Mutating a helical minibinder against a NIPSNAP protein

The starting design was an 84-residue minibinder that laid two helices against a mostly helical patch of a NIPSNAP protein from the Bacteroidota/Chlorobiota group. All structures and binding outcomes here were computed, and none came from an experiment.

Target sequence, possibly a single domain: MKKFAYSFPILKDKVEKWLNFAKEVNTTRKHEFTAMHARIGVTKESWYLQETTKGYDVVVYTEAKDENFMLNFKNDDSNFSKWFRNEVAQLQDINLNTRTKMPKLVLDWEE

Starting binder: SALERELTKRVIRVQRRLQEVKGSPLYKELENREEALARLASAIDAKLADPGSDPGEIRRLVAEHERRYDQLMAALEAAKAALQ

Modelled complex:
């Protein structure tokens, strides 16, 4: 499995809606969220809310089979994934889908 | 809980089998059944989290999930065999 970490701004005044969205995919739509992750090759994912001087960012940690998980996510045509991408587009910076370059892993310590 | 973990494992198993049958003429129907089963699993989890829920209704939904899961897995196996 490969490790990925990335971040993007949450749109101004959308943090409460974003938190509700995170709760929804972790509760009432959890198994649809699980199915999406299985289709795109993701085995672990954590979301962190980071306060900044300009507002809030979401920081994501993802473990996936390979770097194709993002392309697979963009191309997944399930009803759930279409809903999910639409929600992200309304809550995140308008350039969410233009982040084509993943952060480079530069230190990977384990005990 | 053990039940929540089992529901998650079932979703993953179904998705794995569903990807193996993308070429089937039944693929879209099977995908729709998977989506409905995932929604049922989420509904069960919601009731488990609600202390006011009727334990009998939870048991009924769990039994229904198991029946539909078994039927869907059998249909996926048949669709895979037909592609051979």

On binder helix 1, Val11, Ile12 and Gln15 together covered target His31, Thr34, Ala35, Ala38 and Arg39, while helix 2 lay along target Thr28 to Glu32. Each mutant was made from the working design, meaning the best so far. Residues below are the binder's unless marked as the target's.

1. The first mutant had histidine in place of Glu4, arginine in place of Glu35 and lysine in place of Asp45. Both glutamates had only grazed the target, while Asp45 hydrogen-bonded to target His31. It ranked lower. No reliable pose emerged, leaving the cause unclear.

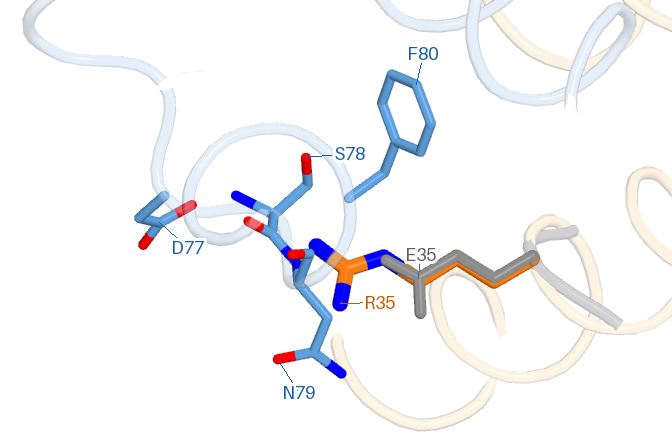
Arginine in place of Glu35, overlaid on the earlier pose near target Ser78 and Asn79, with the old side chain gray, the new orange and target residues blue. Dashes in these pictures mark polar contacts in a single prediction; the discussion ignores those that don't recur across predictions.

2. Tryptophan in place of Glu35 altered a helix 2 residue that brushed target Ser78, Asn79 and Phe80. This was predicted to impair binding. The binder could not be placed with confidence, perhaps because the large ring fitted poorly beside the target's loop.

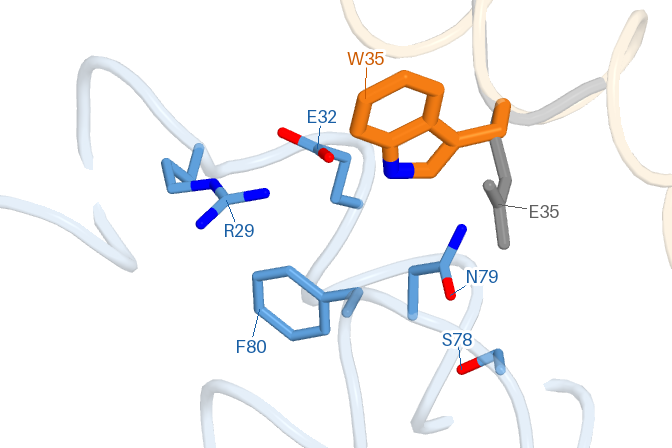
Tryptophan in place of Glu35, overlaid near target Arg29, Glu32 and Asn79.

3. Threonine in place of Val11 came with asparagine in place of Ser42. Val11 had rested on target His31, Thr34 and Ala35, and Ser42 had hydrogen-bonded to the backbone of target Lys30 and His31. The pair came out far ahead in the prediction and was kept. Thr11, similar to valine in shape, preserved the packing and added a hydrogen bond to target His31, while the longer Asn42 also reached the backbone of target Thr28. Either bond may have helped, as may the loss of an unfavorable approach between Glu31 and target Asp77.

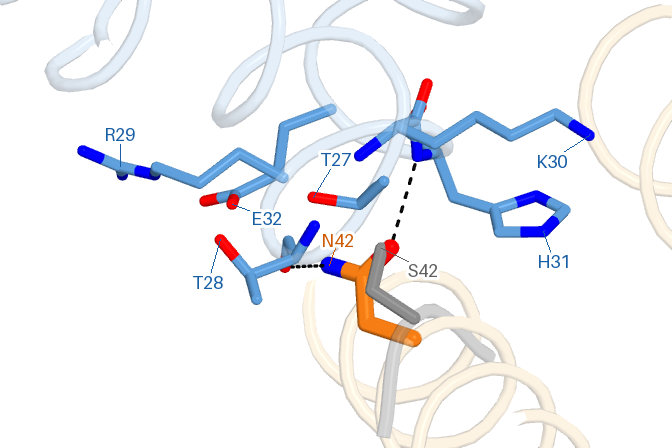
Asparagine in place of Ser42, beside target Thr28, Lys30 and His31.

4. Next came aspartate in place of Gln15, which lay against target Ala35, Ala38 and Arg39, and threonine in place of the backbone-bonding Asn42. This mutant was expected to be a much weaker binder. It had no dependable pose; short, branched threonine possibly could not reproduce the amide's bonds.

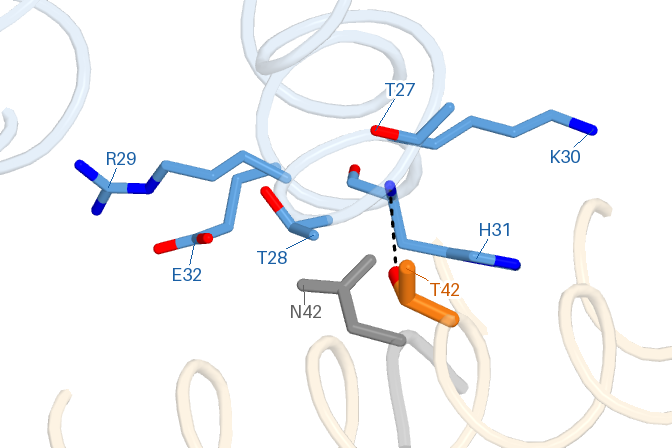
Threonine in place of Asn42, with target Thr27 through Glu32.

5. This mutant combined asparagine in place of Gln19, aspartate in place of Glu31 and aspartate in place of Asn42. Gln19 had touched target Arg39, Glu31 had no steady partner, and Asn42 had held the target backbone. It ranked lower. Although Asn19 bonded to the backbone of target Ala38 and Arg39, Asp42 lost the bond to target Thr28 and put negative charge near target Glu32. Aspartate lacks asparagine's hydrogen-bond donor, which plausibly contributed.

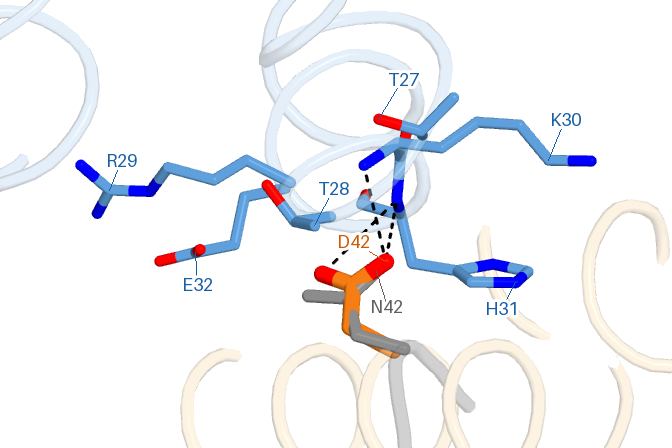
Aspartate in place of Asn42, near target Thr28 and Glu32.

6. Alanine in place of Leu7 shortened a helix 1 side chain that skimmed target His31. The mutation was predicted to diminish binding. Thr11 stopped packing against target His31, and Gln15 against target Ala35, suggesting that leucine had supported the interface indirectly.

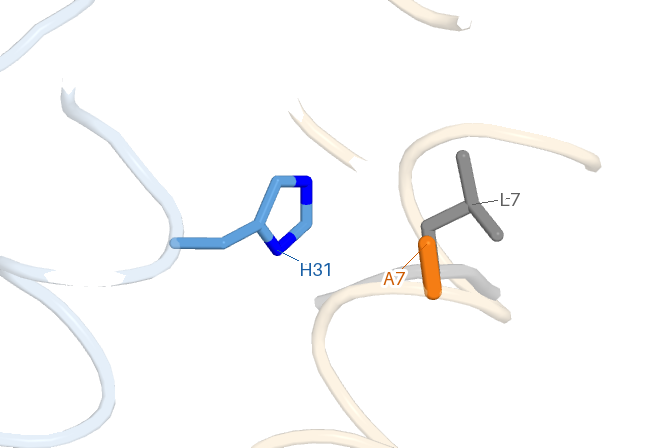
Alanine in place of Leu7, beside target His31.

7. Phenylalanine in place of Ala38 enlarged a helix 2 residue that touched only target His31. The mutant ranked far higher and became the working design. The ring spread over target His31, Glu32 and Ala35, probably burying surface that a methyl group could not reach. Hydrogen bonds also appeared from Gln15 to target Arg39 and from Asn42 to target Glu32, along with a salt bridge from Asp45 to target Lys30.

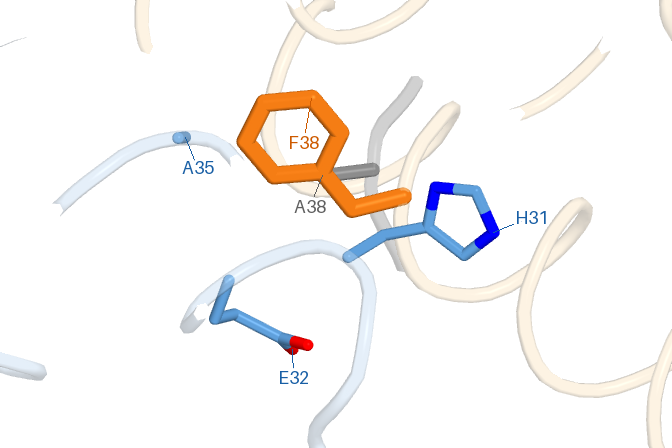
Phenylalanine in place of Ala38, with target His31, Glu32 and Ala35.

8. Glycine in place of Gln15 and aspartate in place of Asn42 replaced amides bonded to target Arg39 and to the target's backbone and Glu32, respectively. The prediction put this mutant far behind. Gly15 scarcely reached the target, and Asp42 again lacked the bond to target Thr28 and sat near target Glu32, where repulsion was a likely cost.

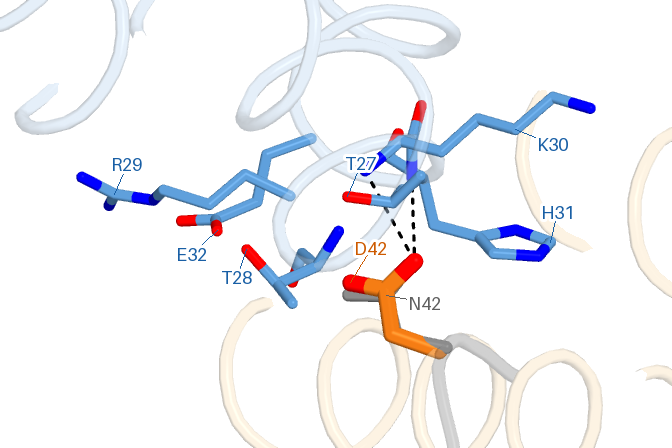
Aspartate in place of Asn42, among target Thr28, His31 and Glu32.

9. The mutations were glutamate in place of Ile12, isoleucine in place of Gln15 and threonine in place of Ala41, whose contacts had included target Thr34, Arg39 and His31, respectively. A much weaker binder was predicted. The pose shifted: Glu12 had no lasting contact, and Thr11 left target Thr34 and Ala35, where Ile15 now sat. Disturbed helix 1 packing may have outweighed a new salt bridge from Glu31 to target Arg39.

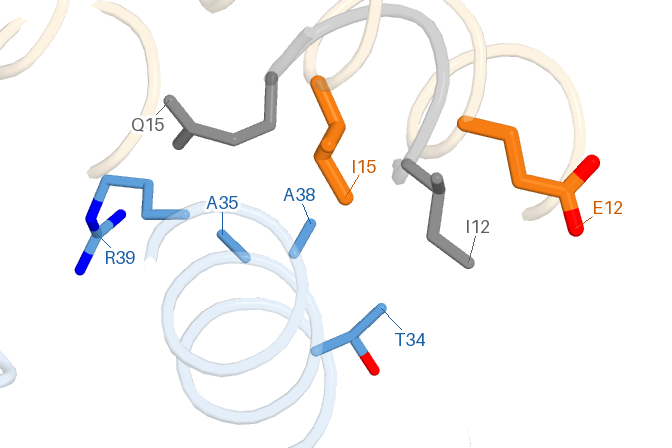
Isoleucine in place of Gln15 and glutamate in place of Ile12, near target Thr34, Ala35 and Arg39.

10. Tryptophan in place of Thr11 changed the residue nestled against target His31, Thr34 and Ala35. It was predicted to impair binding severely. No convincing pose remained, presumably because the ring was too large for that spot and the hydroxyl's bond was gone.

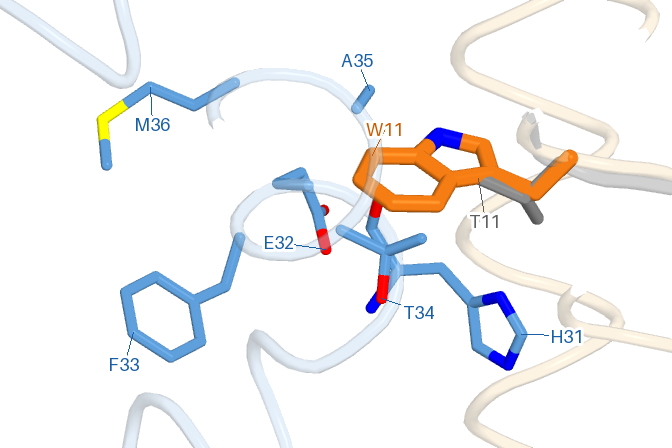
Tryptophan in place of Thr11, overlaid near target His31, Thr34 and Ala35.

11. Lysine in place of Glu4 accompanied asparagine in place of Thr11 and threonine in place of Gln19. The originals had, in order, grazed target Lys30, bonded to target His31 and leaned on target Arg39. This mutant ranked far lower. Without a trustworthy pose, the loss could not be traced to any one mutation.

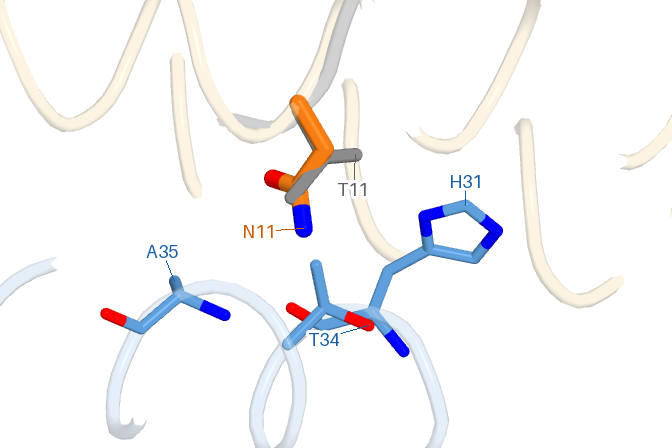
Asparagine in place of Thr11, overlaid beside target His31, Thr34 and Ala35.

12. Lysine in place of Ile12, glycine in place of Gln15 and leucine in place of Phe38 altered contacts around target Thr34, Arg39 and His31, respectively. The mutant came out far behind in the prediction. Lys12 and Leu38 kept their predecessors' partners, while Gly15 made little contact and Asp45 lost its salt bridge. Leucine may have covered the patch less well than a flat ring, though its effect was not isolated.

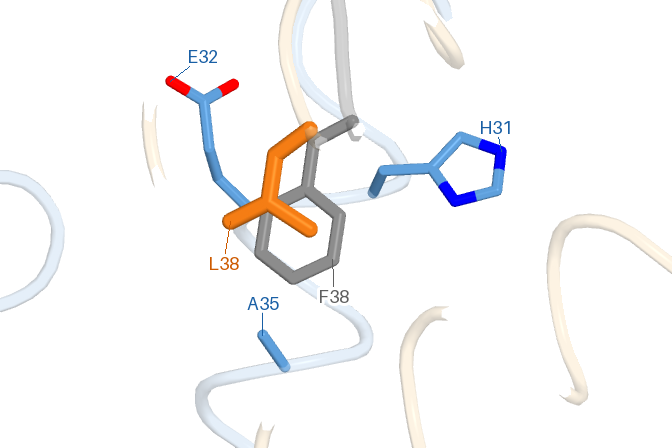
Leucine in place of Phe38, with target His31, Glu32 and Ala35.

13. Phenylalanine in place of Leu7, at the edge of target His31, was paired with leucine in place of Asn42, the backbone's partner. Predicted binding was greatly diminished. The pose was uncertain, but leucine's side chain cannot form hydrogen bonds, which offered a likely explanation.

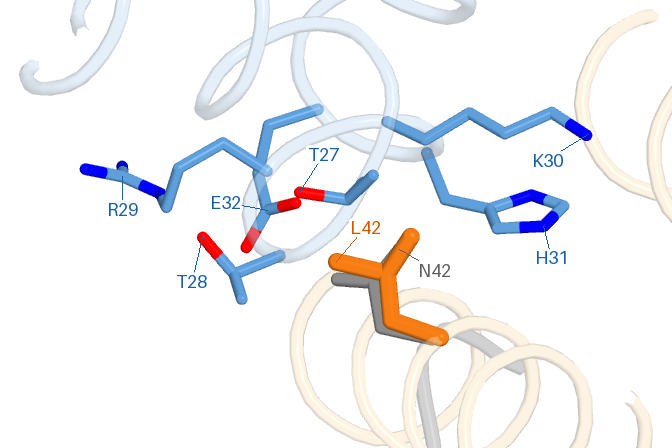
Leucine in place of Asn42, overlaid near target Thr28, Lys30 and His31.

14. This mutant carried proline in place of Ile12, tryptophan in place of Phe38 and aspartate in place of Arg39. Ile12 had touched target Thr34, Phe38 had covered the patch around target His31, and Arg39 had brushed target Glu32. It ranked far lower, with no reliable pose. A helix disrupted by proline, an oversized ring and charge repulsion were all possible causes.

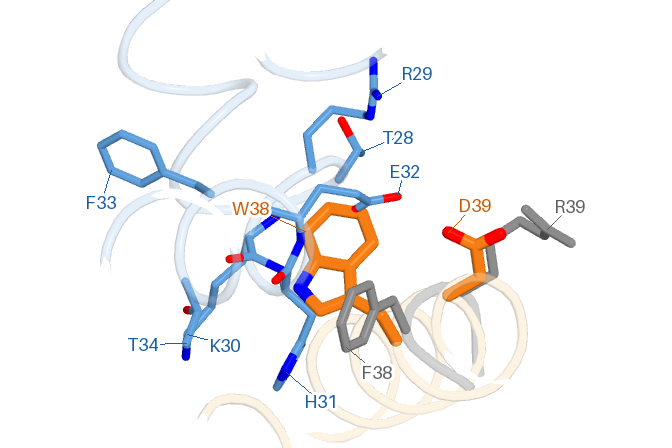
Tryptophan in place of Phe38 and aspartate in place of Arg39, overlaid near target His31 and Glu32.

15. Glycine in place of Gln15, on its own, removed a side chain that spanned target Ala35, Ala38 and Arg39. The prediction was about unchanged, and the mutation was not kept. New contacts from Ile12 to target Ala38 and from Glu35 to target Asn79 may have offset the losses. This pointed to the accompanying mutations as the main problem in mutants 8 and 12.

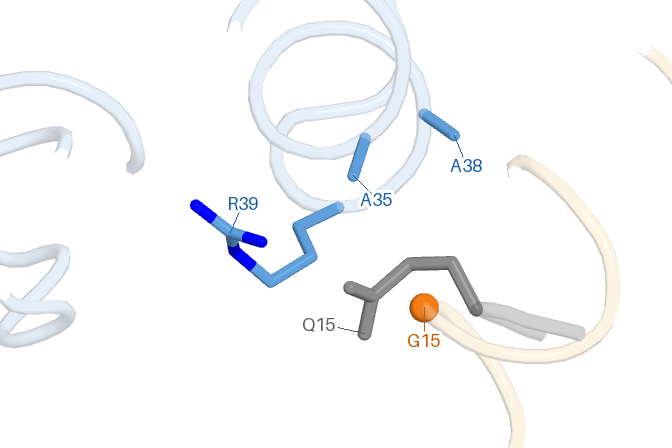
Glycine in place of Gln15, opposite target Ala35, Ala38 and Arg39.

16. Glycine in place of Gln15, a partner of target Arg39, was joined by glutamine in place of Leu18 and aspartate in place of Glu31, both previously without steady contacts. The set was predicted to improve binding and was carried forward. Gln18 took over the hydrogen bond to target Arg39, and Asp31 lay against target Ser78 and bonded to target Asn79. Lys22, Tyr27 and Asn32 also engaged target Asn75, Asp77 and Asn79, respectively. The wider footprint probably helped, though no single mutation could be credited.

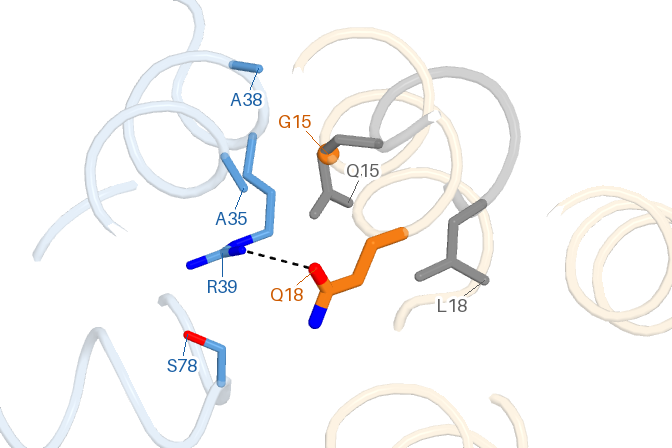
Glycine in place of Gln15 and glutamine in place of Leu18, near target Ala38, Arg39 and Ser78.

17. Alanine in place of Phe38 and serine in place of Asn42 restored the starting residues at two positions touching target His31 and Glu32. The result was expected to be a far weaker binder. Ala38 fell short of target Ala35, and Ser42 bonded only to the backbone of target His31, supporting the joint value of ring and amide.

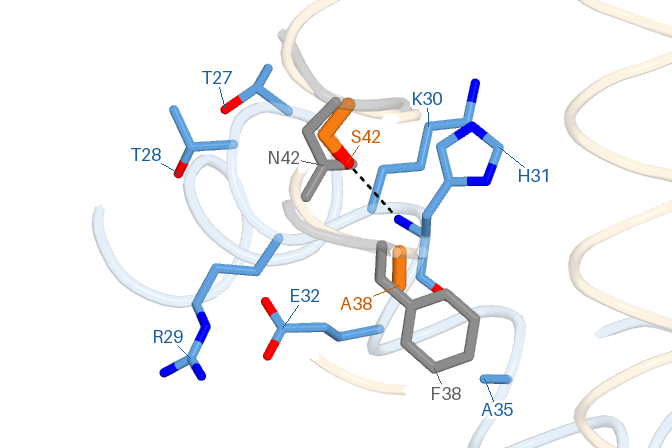
Serine in place of Asn42 and alanine in place of Phe38, with target Thr28, His31 and Ala35.

18. Alanine in place of Asp45 removed a carboxylate bonded to target His31. The mutant ranked about level, so the working design stayed. Ala45 had no steady contact, suggesting that the bond had contributed little.

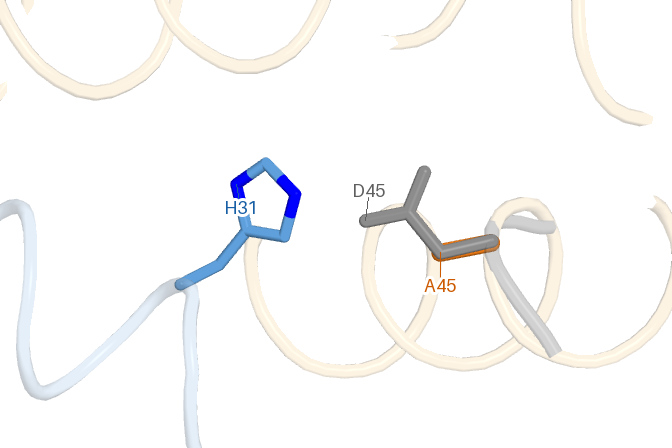
Alanine in place of Asp45, near target His31.

19. Phenylalanine in place of Ile12 came with tyrosine in place of Gly15 and tyrosine in place of Phe38. Ile12 had rested on target Thr34, Gly15 had hardly met the target helix, and Phe38 had covered target His31, Glu32 and Ala35. The mutant fell far behind in the prediction. It gave no credible pose, possibly because the added bulk crowded the interface.

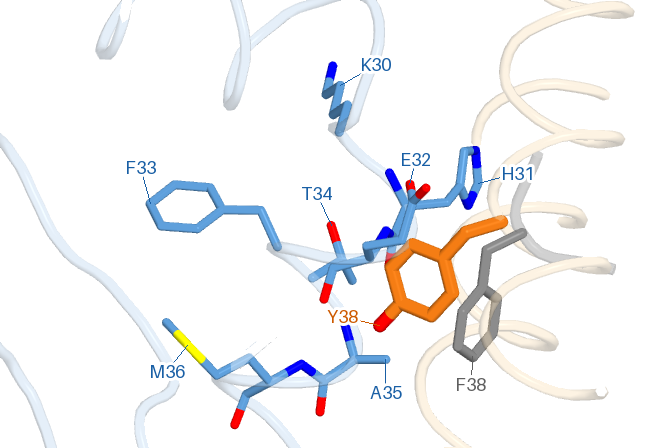
Tyrosine in place of Phe38, overlaid near target His31, Glu32 and Ala35.

The best design overall was mutant 16, which ranked far above the start and carried Thr11, Gly15, Gln18, Asp31, Phe38 and Asn42.

Final binder: SALERELTKRTIRVGRRQQEVKGSPLYKELDNREEALFRLANAIDAKLADPGSDPGEIRRLVAEHERRYDQLMAALEAAKAALQ

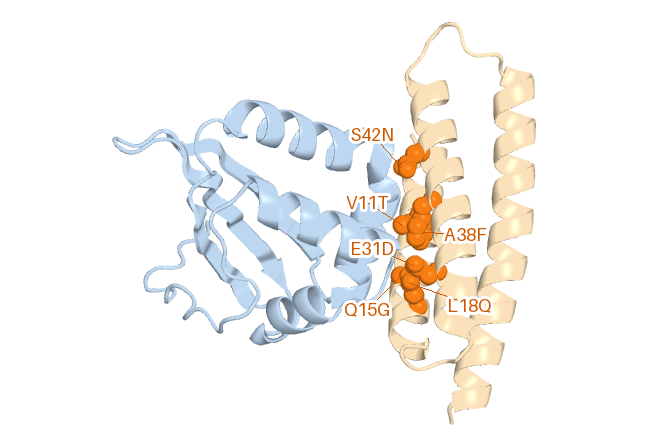
The final complex, with the target pale blue, the binder pale orange and side chains differing from the start as orange spheres.

The predictions favored a binder that closely surrounded target His31: a small hydroxyl-bearing residue at 11, phenylalanine at 38, and a neutral amide at 42 to bond with the target backbone. Of these, only phenylalanine's gain was isolated. They also favored keeping Leu7 and probably Ile12, and extending the interface to target Arg39 and Asn79 through Gln18 and Asp31, introduced together with Gly15. The side chains of Gln15 and Asp45 were each dispensable when removed alone.

The predictions argued against tryptophan at 11 or 35, and against aspartate at 42 beside target Glu32. Every mutant that replaced Phe38 or Asn42 ranked lower, though always with other mutations present. Proline or added aromatic bulk on the contact face of helix 1 also looked unfavorable, with the same caveat.